The target is fatty acid-binding protein 5.

Target sequence: MASLKDLEGKWRLMESHGFEEYMKELGVGLALRKMAAMAKPDCIITCDGNNITVKTESTVKTTVFSCNLGEKFDETTADGRKTETVCTFQDGALVQHQQWDGKESTITRKLKDGKMIVECVMNNATCTRVYEKVQ

Starting binder sequence: DEEEQEFPERLIEFLQDMVKDLQEIYEILKAEIKANGDSPEARKRLKALKGVFKFLMEFAKFLDKELEDL

Predicted structure:
């Protein structure tokens, strides 16, 4: 079972499945979905005890959040939602749960075979994105 | 379902082609920085390119708003 420290580092997107469908479920418009799907972001995760920082960088947008595990915080997402978010570490996965306007979405990050598997869920939409470690 | 909106799809394809070209230029700049080091000129070009990407994304947001209102 992986630890939170095993997720630390710089990760580069290699595969993406279901991302446009997930974004549509979030309420992202057609033009923005098509443009955002072209991005090949890097994800940088750093950990200091219970404090985590997740930075997502691409040619078109950079987002960052920092939080303590188990503590609710206000997040502004890449698509502009203002959410109440809690991050936890459960069963080898970093779980990011977002709530806004009576809605919710969960983003799960876990290590599998040396890759970071990111699963994004909103209602019946599931997105899987696969990242590989960058040196 | 949303695949049948042909007018906005053609405009979006034009924007995607622009983004694709800019991504190729971005890779060239990255390769030049890796080979020749990080220079003030390279940083300025990279900053300008990122500005164009940001502008295109804001334009995409504007299009989505206008289409939604129709």
């Amino acid at each position: 079972m992986a630890s939170l420290k095993d997720l630390e580092g710089k990760w580069r997107l290699m595969e993406s499945h279901g991302f446009e469908e997930y974004m549509k479920e979030l309420g992202v418009g057609l033009a923005l979905r098509k443009m955002a799907a072209m991005a090949k972001p890097d994800c940088i995760i750093t950990c200091d005890g219970n404090n985590i920082t997740v930075k997502t960088e691409s040619t078109v947008k950079t987002t960052v959040f920092s939080c303590n595990l188990g503590e609710k915080f206000d997040e502004t997402t890449a698509d502009g939602r203002k959410t109440e978010t809690v991050c936890t570490f459960q069963d080898g996965a970093l779980v990011q749960h977002q709530q806004w306007d009576g809605k919710e979405s969960t983003i799960t990050r876990k290590l599998k075979d040396g890759k970071m598997i990111v699963e994004c869920v909103m209602n019946n939409a599931t997105c899987t994105r696969v990242y590989e470690k960058v040196q | 379902d949303e695949e049948e909106q042909e007018f906005p799809e053609r405009l979006i394809e034009f924007l995607q082609d622009m983004v694709k070209d800019l991504q190729e230029i971005y890779e060239i700049l990255k390769a030049e920085i890796k080979a020749n080091g990080d220079s003030p000129e390279a940083r300025k070009r990279l900053k300008a390119l990122k500005g164009v990407f940001k502008f295109l994304m804001e334009f995409a947001k504007f299009l989505d708003k206008e289409l939604e209102d129709l």

Every structure and outcome here is computed rather than measured, with effects on binding judged from how well each predicted complex fits together.

## Round 1: Leu15 to Tyr and Lys20 to Arg

Both swaps fall in the binder's first helix, where Leu15 rests against the target's Met35 and Lys20 only grazes the target's Met38. If they are made, the binder is predicted to bind the target less well.

Tyr15 still meets Met35, and Arg20 leans more fully on Met38, but the binder's Gln16 and Gln23 lose their hydrogen bonds to the target backbone. The larger side chains may nudge the helix out of position, though neither can be singled out. The starting sequence remains the working design.

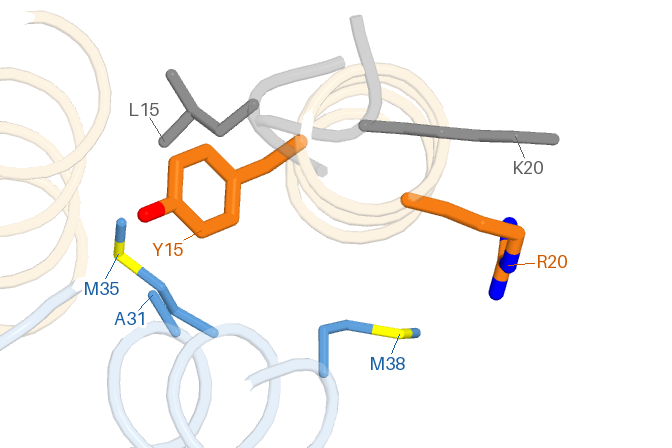
Leu15 to Tyr and Lys20 to Arg near the target's Ala31, Met35 and Met38, with old side chains gray, new ones orange and target residues blue. Only one of the repeated predictions is pictured each time, with dashes for its possible hydrogen bonds; the text counts only contacts that most of the models share.

## Round 2: Gln23 to Ile and Asp64 to Trp

Gln23, in the binder's first helix, hydrogen-bonds to the backbone of the target's Met38. Asp64, in the second helix, sits against the target's Gly29 and Ala31 and hydrogen-bonds to the backbone of Leu30, Ala31 and Leu32. Taken together, the swaps appear in the prediction to disfavor binding strongly.

The variant finds no reliable placement on the target, so its contacts cannot be read. Neither Ile nor Trp can reproduce the old hydrogen bonding, which is a plausible cause. Both swaps are dropped.

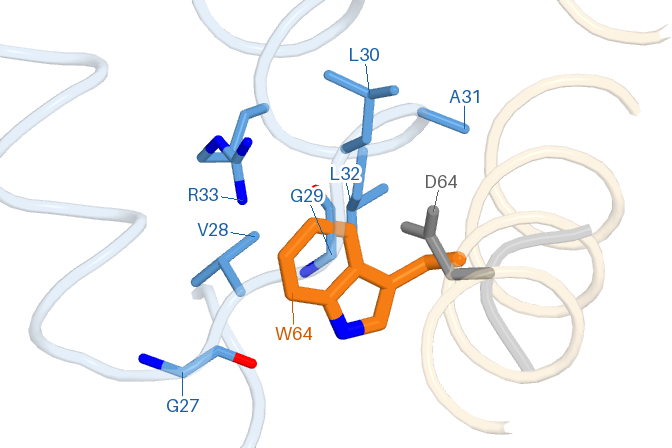
Asp64 to Trp beside target residues Gly27 through Arg33, with the variant laid onto the earlier design's pose.

## Round 3: Ile12 to Pro and Gln16 to Tyr

In the binder's first helix, Ile12 nestles against the target's Leu30, Ala31 and Lys34. One turn along, Gln16 touches the target's Lys34 and Met38 and hydrogen-bonds to the Lys34 backbone. After these swaps, the predicted affinity is far lower.

No trustworthy pose emerges. Proline lacks the backbone NH that a helix relies on, and tyrosine may be too bulky for its site, so either could be responsible. The working design is unchanged.

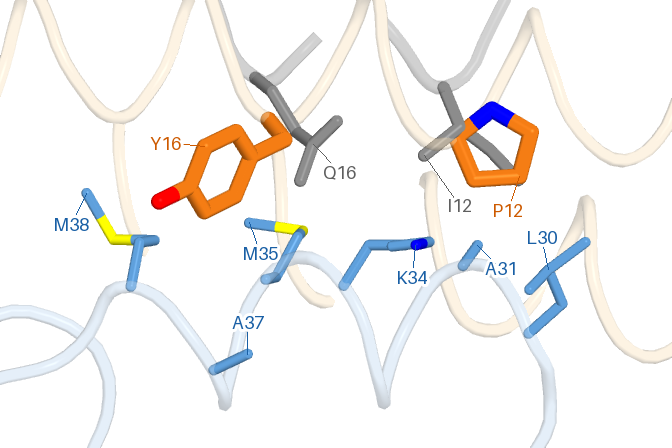
Ile12 to Pro and Gln16 to Tyr, with the target's Leu30, Ala31, Lys34, Met35 and Met38.

## Round 4: Asp1 to Thr

Asp1 begins the binder's opening loop and has no lasting contact with the target. Once it becomes Thr, the binder is expected to grip about as tightly as the working design does.

Thr1 also stays clear of the target. Elsewhere, the binder's Lys30 no longer sits close to the similarly charged Arg12 of the target, with no evident benefit. The position probably lies too far from the interface to matter, and Asp1 stays.

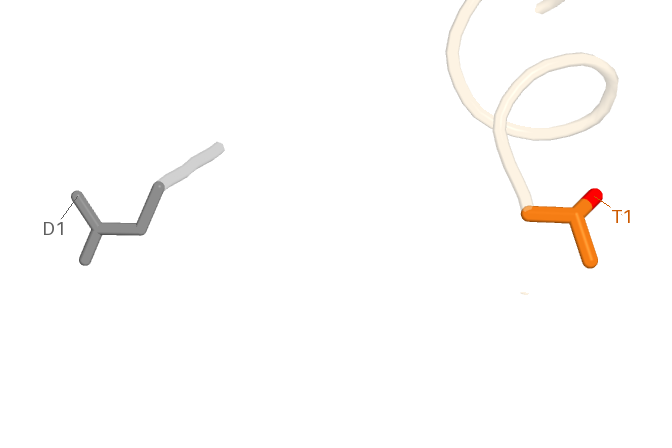
Asp1 to Thr, with the old binder laid onto the new pose and no target residue near enough to draw.

## Round 5: Gln16 to Phe

This time the binder's Gln16, which lies against the target's Lys34 and Met38 and bonds to the Lys34 backbone, changes alone. The Phe variant is predicted to be less able to bind.

Phe16 keeps only the contact with Met38. The binder's Val19 loses the target's Met35, and its Gln23 moves its hydrogen bond from the Met38 backbone to the target's Thr59. A rigid ring seems to fit poorly here, giving up the hold on Lys34 without adding packing. The swap is set aside.

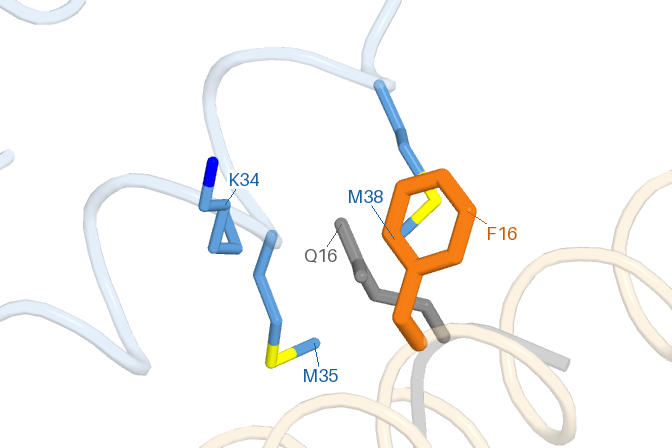
Gln16 to Phe beside the target's Lys34, Met35 and Met38.

## Round 6: Ile12 to Tyr and Lys61 to Tyr

The binder's Ile12 contacts the target's Leu30, Ala31 and Lys34, while the binder's Lys61, in the second helix, lies along the target's Leu32. The short version for this pair: likely much worse binding, according to the prediction.

The complex cannot be placed with confidence. Large rings may crowd this stretch of target helix from both sides. Both variants that replace Ile12 fare badly, but each carries a second swap, so its importance is only suggested. Neither tyrosine is kept.

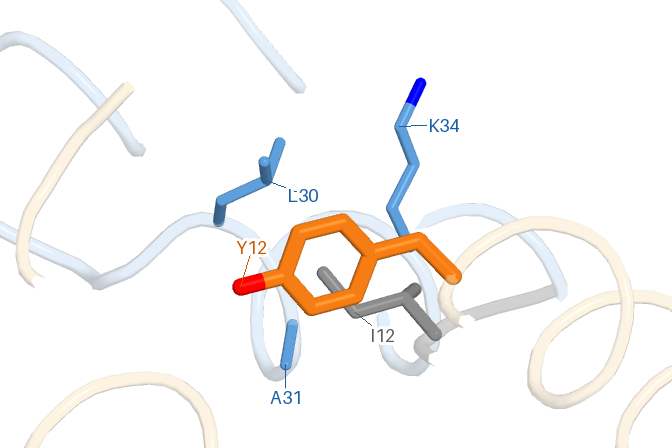
Ile12 to Tyr with the target's Leu30, Ala31 and Lys34.

## Round 7: Ala60 to Leu

Ala60, in the binder's second helix, touches the target's Ala31 and Leu32. If it is swapped for Leu, the binder is expected to bind worse.

Leu60 keeps those partners and reaches the target's Met35, which the binder's Gln16 now touches too. However, the binder's Met57 loses Met35, and its Gln23 loses the bond to the target's Met38 backbone. The branched side chain may displace its neighbors, so an added contact need not mean a better fit. Ala60 stays in the working design.

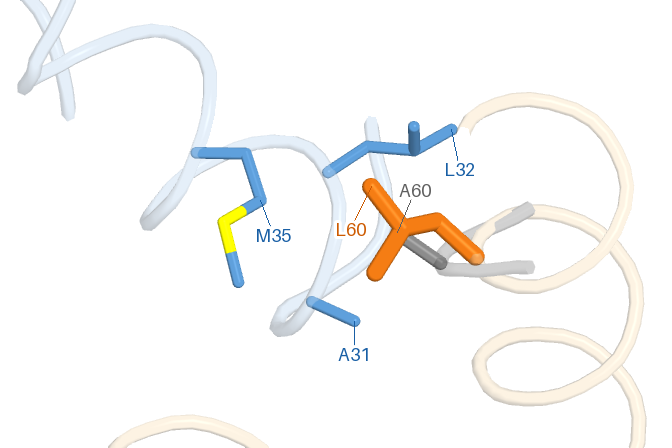
Ala60 to Leu against the target's Ala31, Leu32 and Met35.

## Round 8: Asp64 to Arg

The binder's Asp64 tucks against the target's Gly29 and Ala31 and bonds to the backbone from Leu30 to Leu32. Taken on its own, the swap to Arg appears to disfavor binding sharply in the model.

No dependable pose is found, and here a single swap accounts for it. Those target residues begin a helix, where backbone NH groups are exposed and a short, negative side chain makes a natural cap. Arg is long and positive and cannot accept those hydrogen bonds. Losing the cap would also fit the Trp result in round 2. Asp64 is retained.

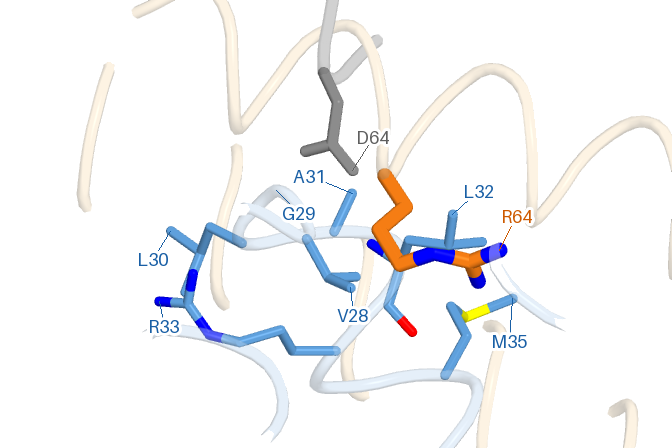
Asp64 to Arg near target residues Val28 through Arg33 and Met35, with the variant laid onto the earlier design's pose.

## Round 9: Gln5 to Tyr

Gln5 sits in the binder's opening loop, without a steady partner on the target. After the swap to Tyr, the computed affinity is about the same.

Tyr5 finds no partner either. An aromatic ring presumably offers little when there is no surface within reach, and the working design keeps Gln5.

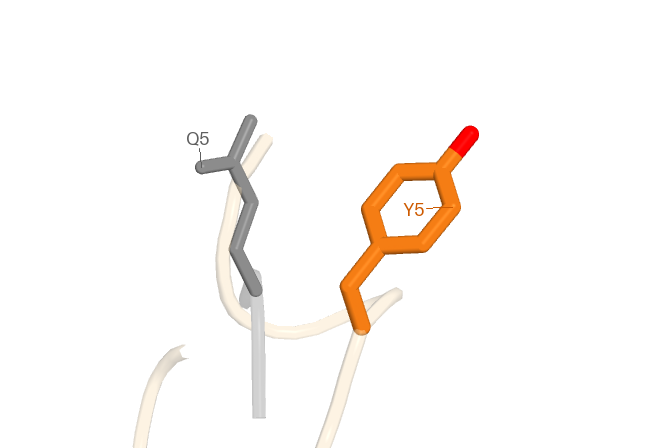
Gln5 to Tyr, with the old binder laid onto the new pose and no target residue in drawing range.

## Round 10: Met57 to Arg

Met57, in the binder's second helix, lies against the target's Met35 and Val60. Once it becomes Arg, the binder is predicted to grip more tightly than the working design does.

Arg57 keeps both contacts, reaches the target's Lys61 and hydrogen-bonds to the backbone of the target's Ala78. Its long stem probably stands in for methionine while its tip adds polar bonding. The gain comes despite the nearby positive charge of that lysine, and despite the binder's Leu15 losing Met35 and its Gln16 losing the bond to the target's Lys34. Arg57 enters the working design.

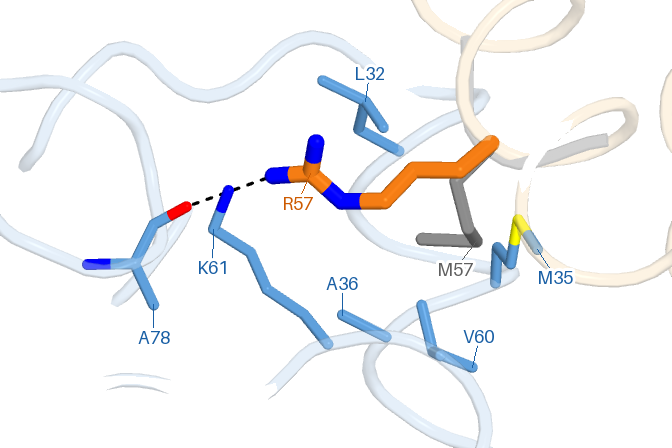
Met57 to Arg among the target's Leu32, Met35, Val60, Lys61 and Ala78.

## Round 11: Leu56 to Tyr and Arg57 to Val

Leu56, in the binder's second helix, touches the target's Met35. Its neighbor Arg57 spans the target's Met35, Val60 and Lys61 and bonds to the Ala78 backbone. The double variant is thought, from its model, to be less able to bind.

Tyr56 only brushes Met35, and Val57 keeps Met35 alone, although the binder's Leu15 regains that residue. Valine's short reach is a likely cause, but the tyrosine may contribute. Leu56 and Arg57 both stay.

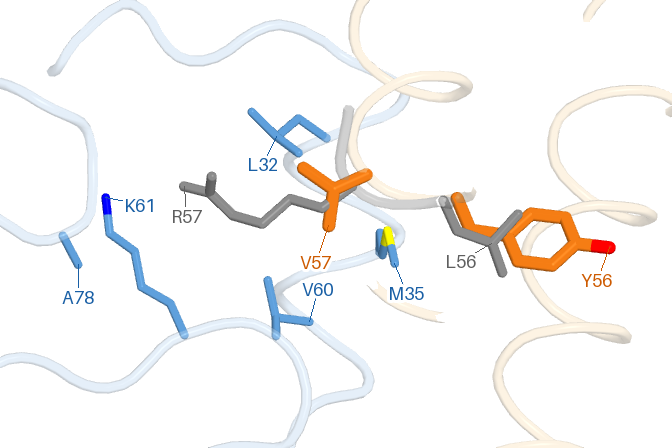
Leu56 to Tyr and Arg57 to Val, with the target's Leu32, Met35, Val60, Lys61 and Ala78.

## Round 12: Pro40 to Arg

Pro40 belongs to the binder's second helix and makes no consistent contact with the target. The short version for the swap to Arg: the prediction points to worse binding.

Arg40 is also out of contact. The binder's Lys20 settles on the target's Met38, and its Gln23 switches from the Met38 backbone to the target's Thr59. These shifts do not explain the result. Proline often suits the start of a helix, so the effect might involve the binder's own fold. Pro40 remains.

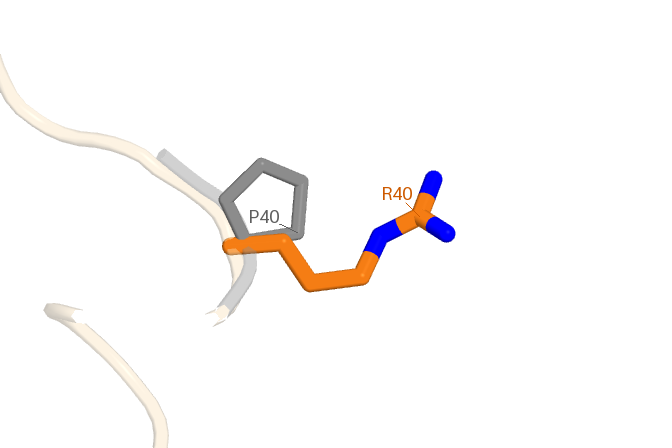
Pro40 to Arg, with no target residue close enough to be drawn.

## Round 13: Glu9 to Tyr

Glu9, early in the binder's first helix, has no regular contact with the target. If it is replaced by Tyr, the binder is predicted to bind better.

Tyr9 lies against the target's Leu30, probably extending the nonpolar interface in a way that glutamate cannot. Unlike the ring in round 9, this one has a partner within reach. The binder's Gln16 regains its bond to the target's Lys34, and its Lys20 engages the target's Met38. Its Gln23 trades the Met38 backbone for the target's Thr59, while its Arg57 lets go of the target's Ala78. Tyr9 joins Arg57 in the working design.

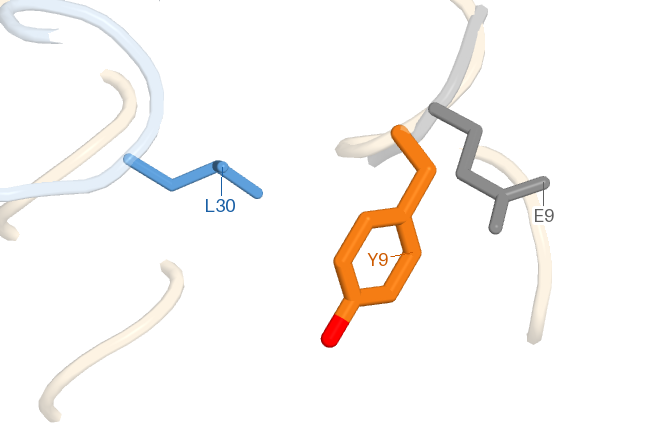
Glu9 to Tyr next to the target's Leu30.

## Round 14: Gln16 to Leu and Ala60 to Met

The binder's Gln16 touches the target's Lys34 and Met38 and bonds to the Lys34 backbone, while its Ala60 meets the target's Ala31 and Leu32. Taken as a pair, the swaps appear to favor binding in the prediction.

Leu16 gives up the hydrogen bond but fits against the target's Lys34, Met35 and Met38, and Met60 keeps Ala31 and Leu32. The binder's Gln23 gains contact with Met38, while its Ile12 loses the target's Leu30 and Lys34 and its Leu63 loses Ala31.

Leucine may fit position 16 where the larger Phe did not, and flexible, unbranched methionine may settle at position 60 more easily than Leu did. Neither swap is tested alone, however, and the working design has changed since those rounds. Both are carried forward.

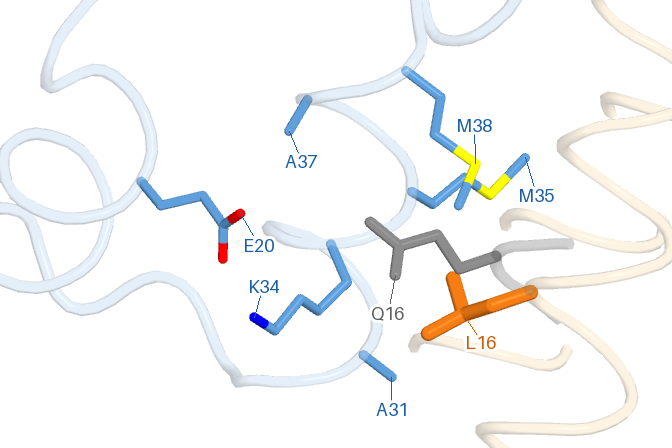
Gln16 to Leu among the target's Ala31, Lys34, Met35, Ala37 and Met38.

## Round 15: Phe53 to Ile

Phe53, in the binder's second helix, rests on the target's Thr59. After the swap to Ile, the modelled affinity is lower.

Ile53 touches both Thr59 and Val60 of the target. The binder's Arg57 shifts, losing a bond to the Val60 backbone while gaining the target's Leu32, Lys61 and Ala78. The binder's Gln23 slips off the target's Met38, and its Lys30 loses a salt bridge with the target's Asp42. The broad ring may seat this end of the interface better, though the mixed changes leave the cause uncertain. Phe53 is kept.

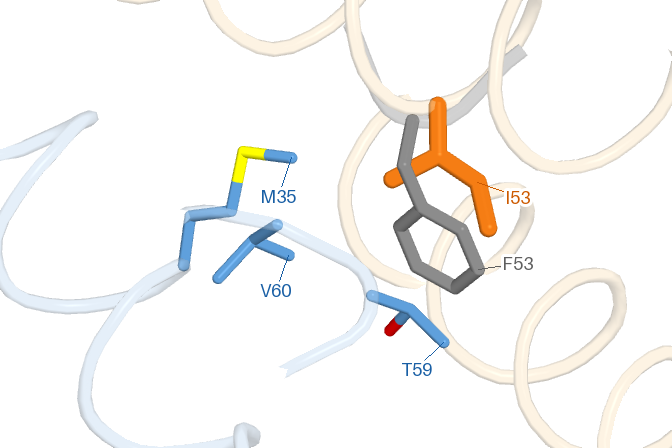
Phe53 to Ile with the target's Met35, Thr59 and Val60.

## Round 16: Tyr26 to His

Tyr26, in the binder's first helix, also leans on the target's Thr59. Once it becomes His, the binder is expected to grip more loosely than the working design does.

His26 keeps that contact and adds a hydrogen bond to Thr59. Meanwhile the binder's Gln23 loses its own bond to Thr59 and its packing against the target's Met38, bonding to the Met38 backbone instead. The new bond may merely replace an old one, while the smaller ring covers less surface. Tyr26 stays.

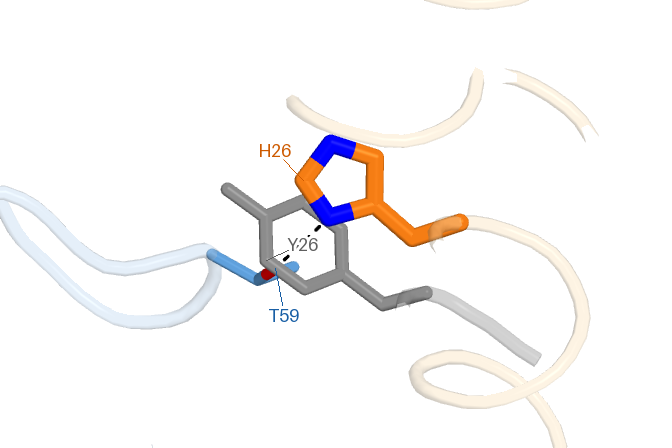
Tyr26 to His beside the target's Thr59.

## The resulting design and what the target favors

The best design overall is the one from round 14, combining Glu9 to Tyr, Gln16 to Leu, Met57 to Arg and Ala60 to Met. Its interface is modelled with confidence, and it is predicted to bind far better than the starting binder.

Final binder sequence: DEEEQEFPYRLIEFLLDMVKDLQEIYEILKAEIKANGDSPEARKRLKALKGVFKFLREFMKFLDKELEDL

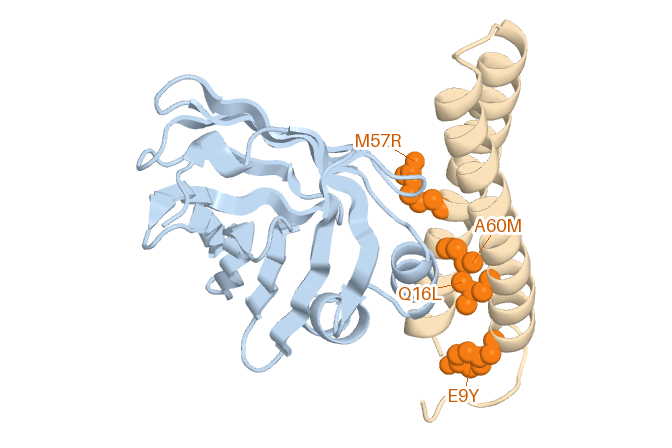
The whole final complex, with the target pale blue, the binder pale orange and the side chains that differ from the start as orange spheres.

The predictions favor a binder that covers the target's helix from Leu30 to Met38 with well-fitted nonpolar side chains. On the binder, Tyr9 and Leu67 meet Leu30, and Ile12, Met60 and Lys61 cover Ala31 and Leu32. Leu16, Val19 and the stem of Lys20 lie along the target's Lys34, Met35 and Met38. The clearest requirement is the binder's Asp64, a short, negative side chain that appears to cap the start of this helix.

Around the target's Thr59 and Val60 loop, the predictions favor large aromatic rings at binder positions 26 and 53, and a long side chain with a polar tip, Arg, at 57. The binder's Gln23 links the target's Met38 and Thr59, and its Lys30 pairs with the target's Asp42, although it also lies near the target's positive Arg12.

The modelled results argue against replacing the binder's Asp64 or Pro40, shrinking its rings at 26 and 53, or placing Phe at 16 or Leu at 60. Changes to Ile12 look risky, though they are only tested in pairs, and swaps in the opening loop make little difference. Added bulk seems to pay where it reaches available nonpolar surface without displacing its neighbors.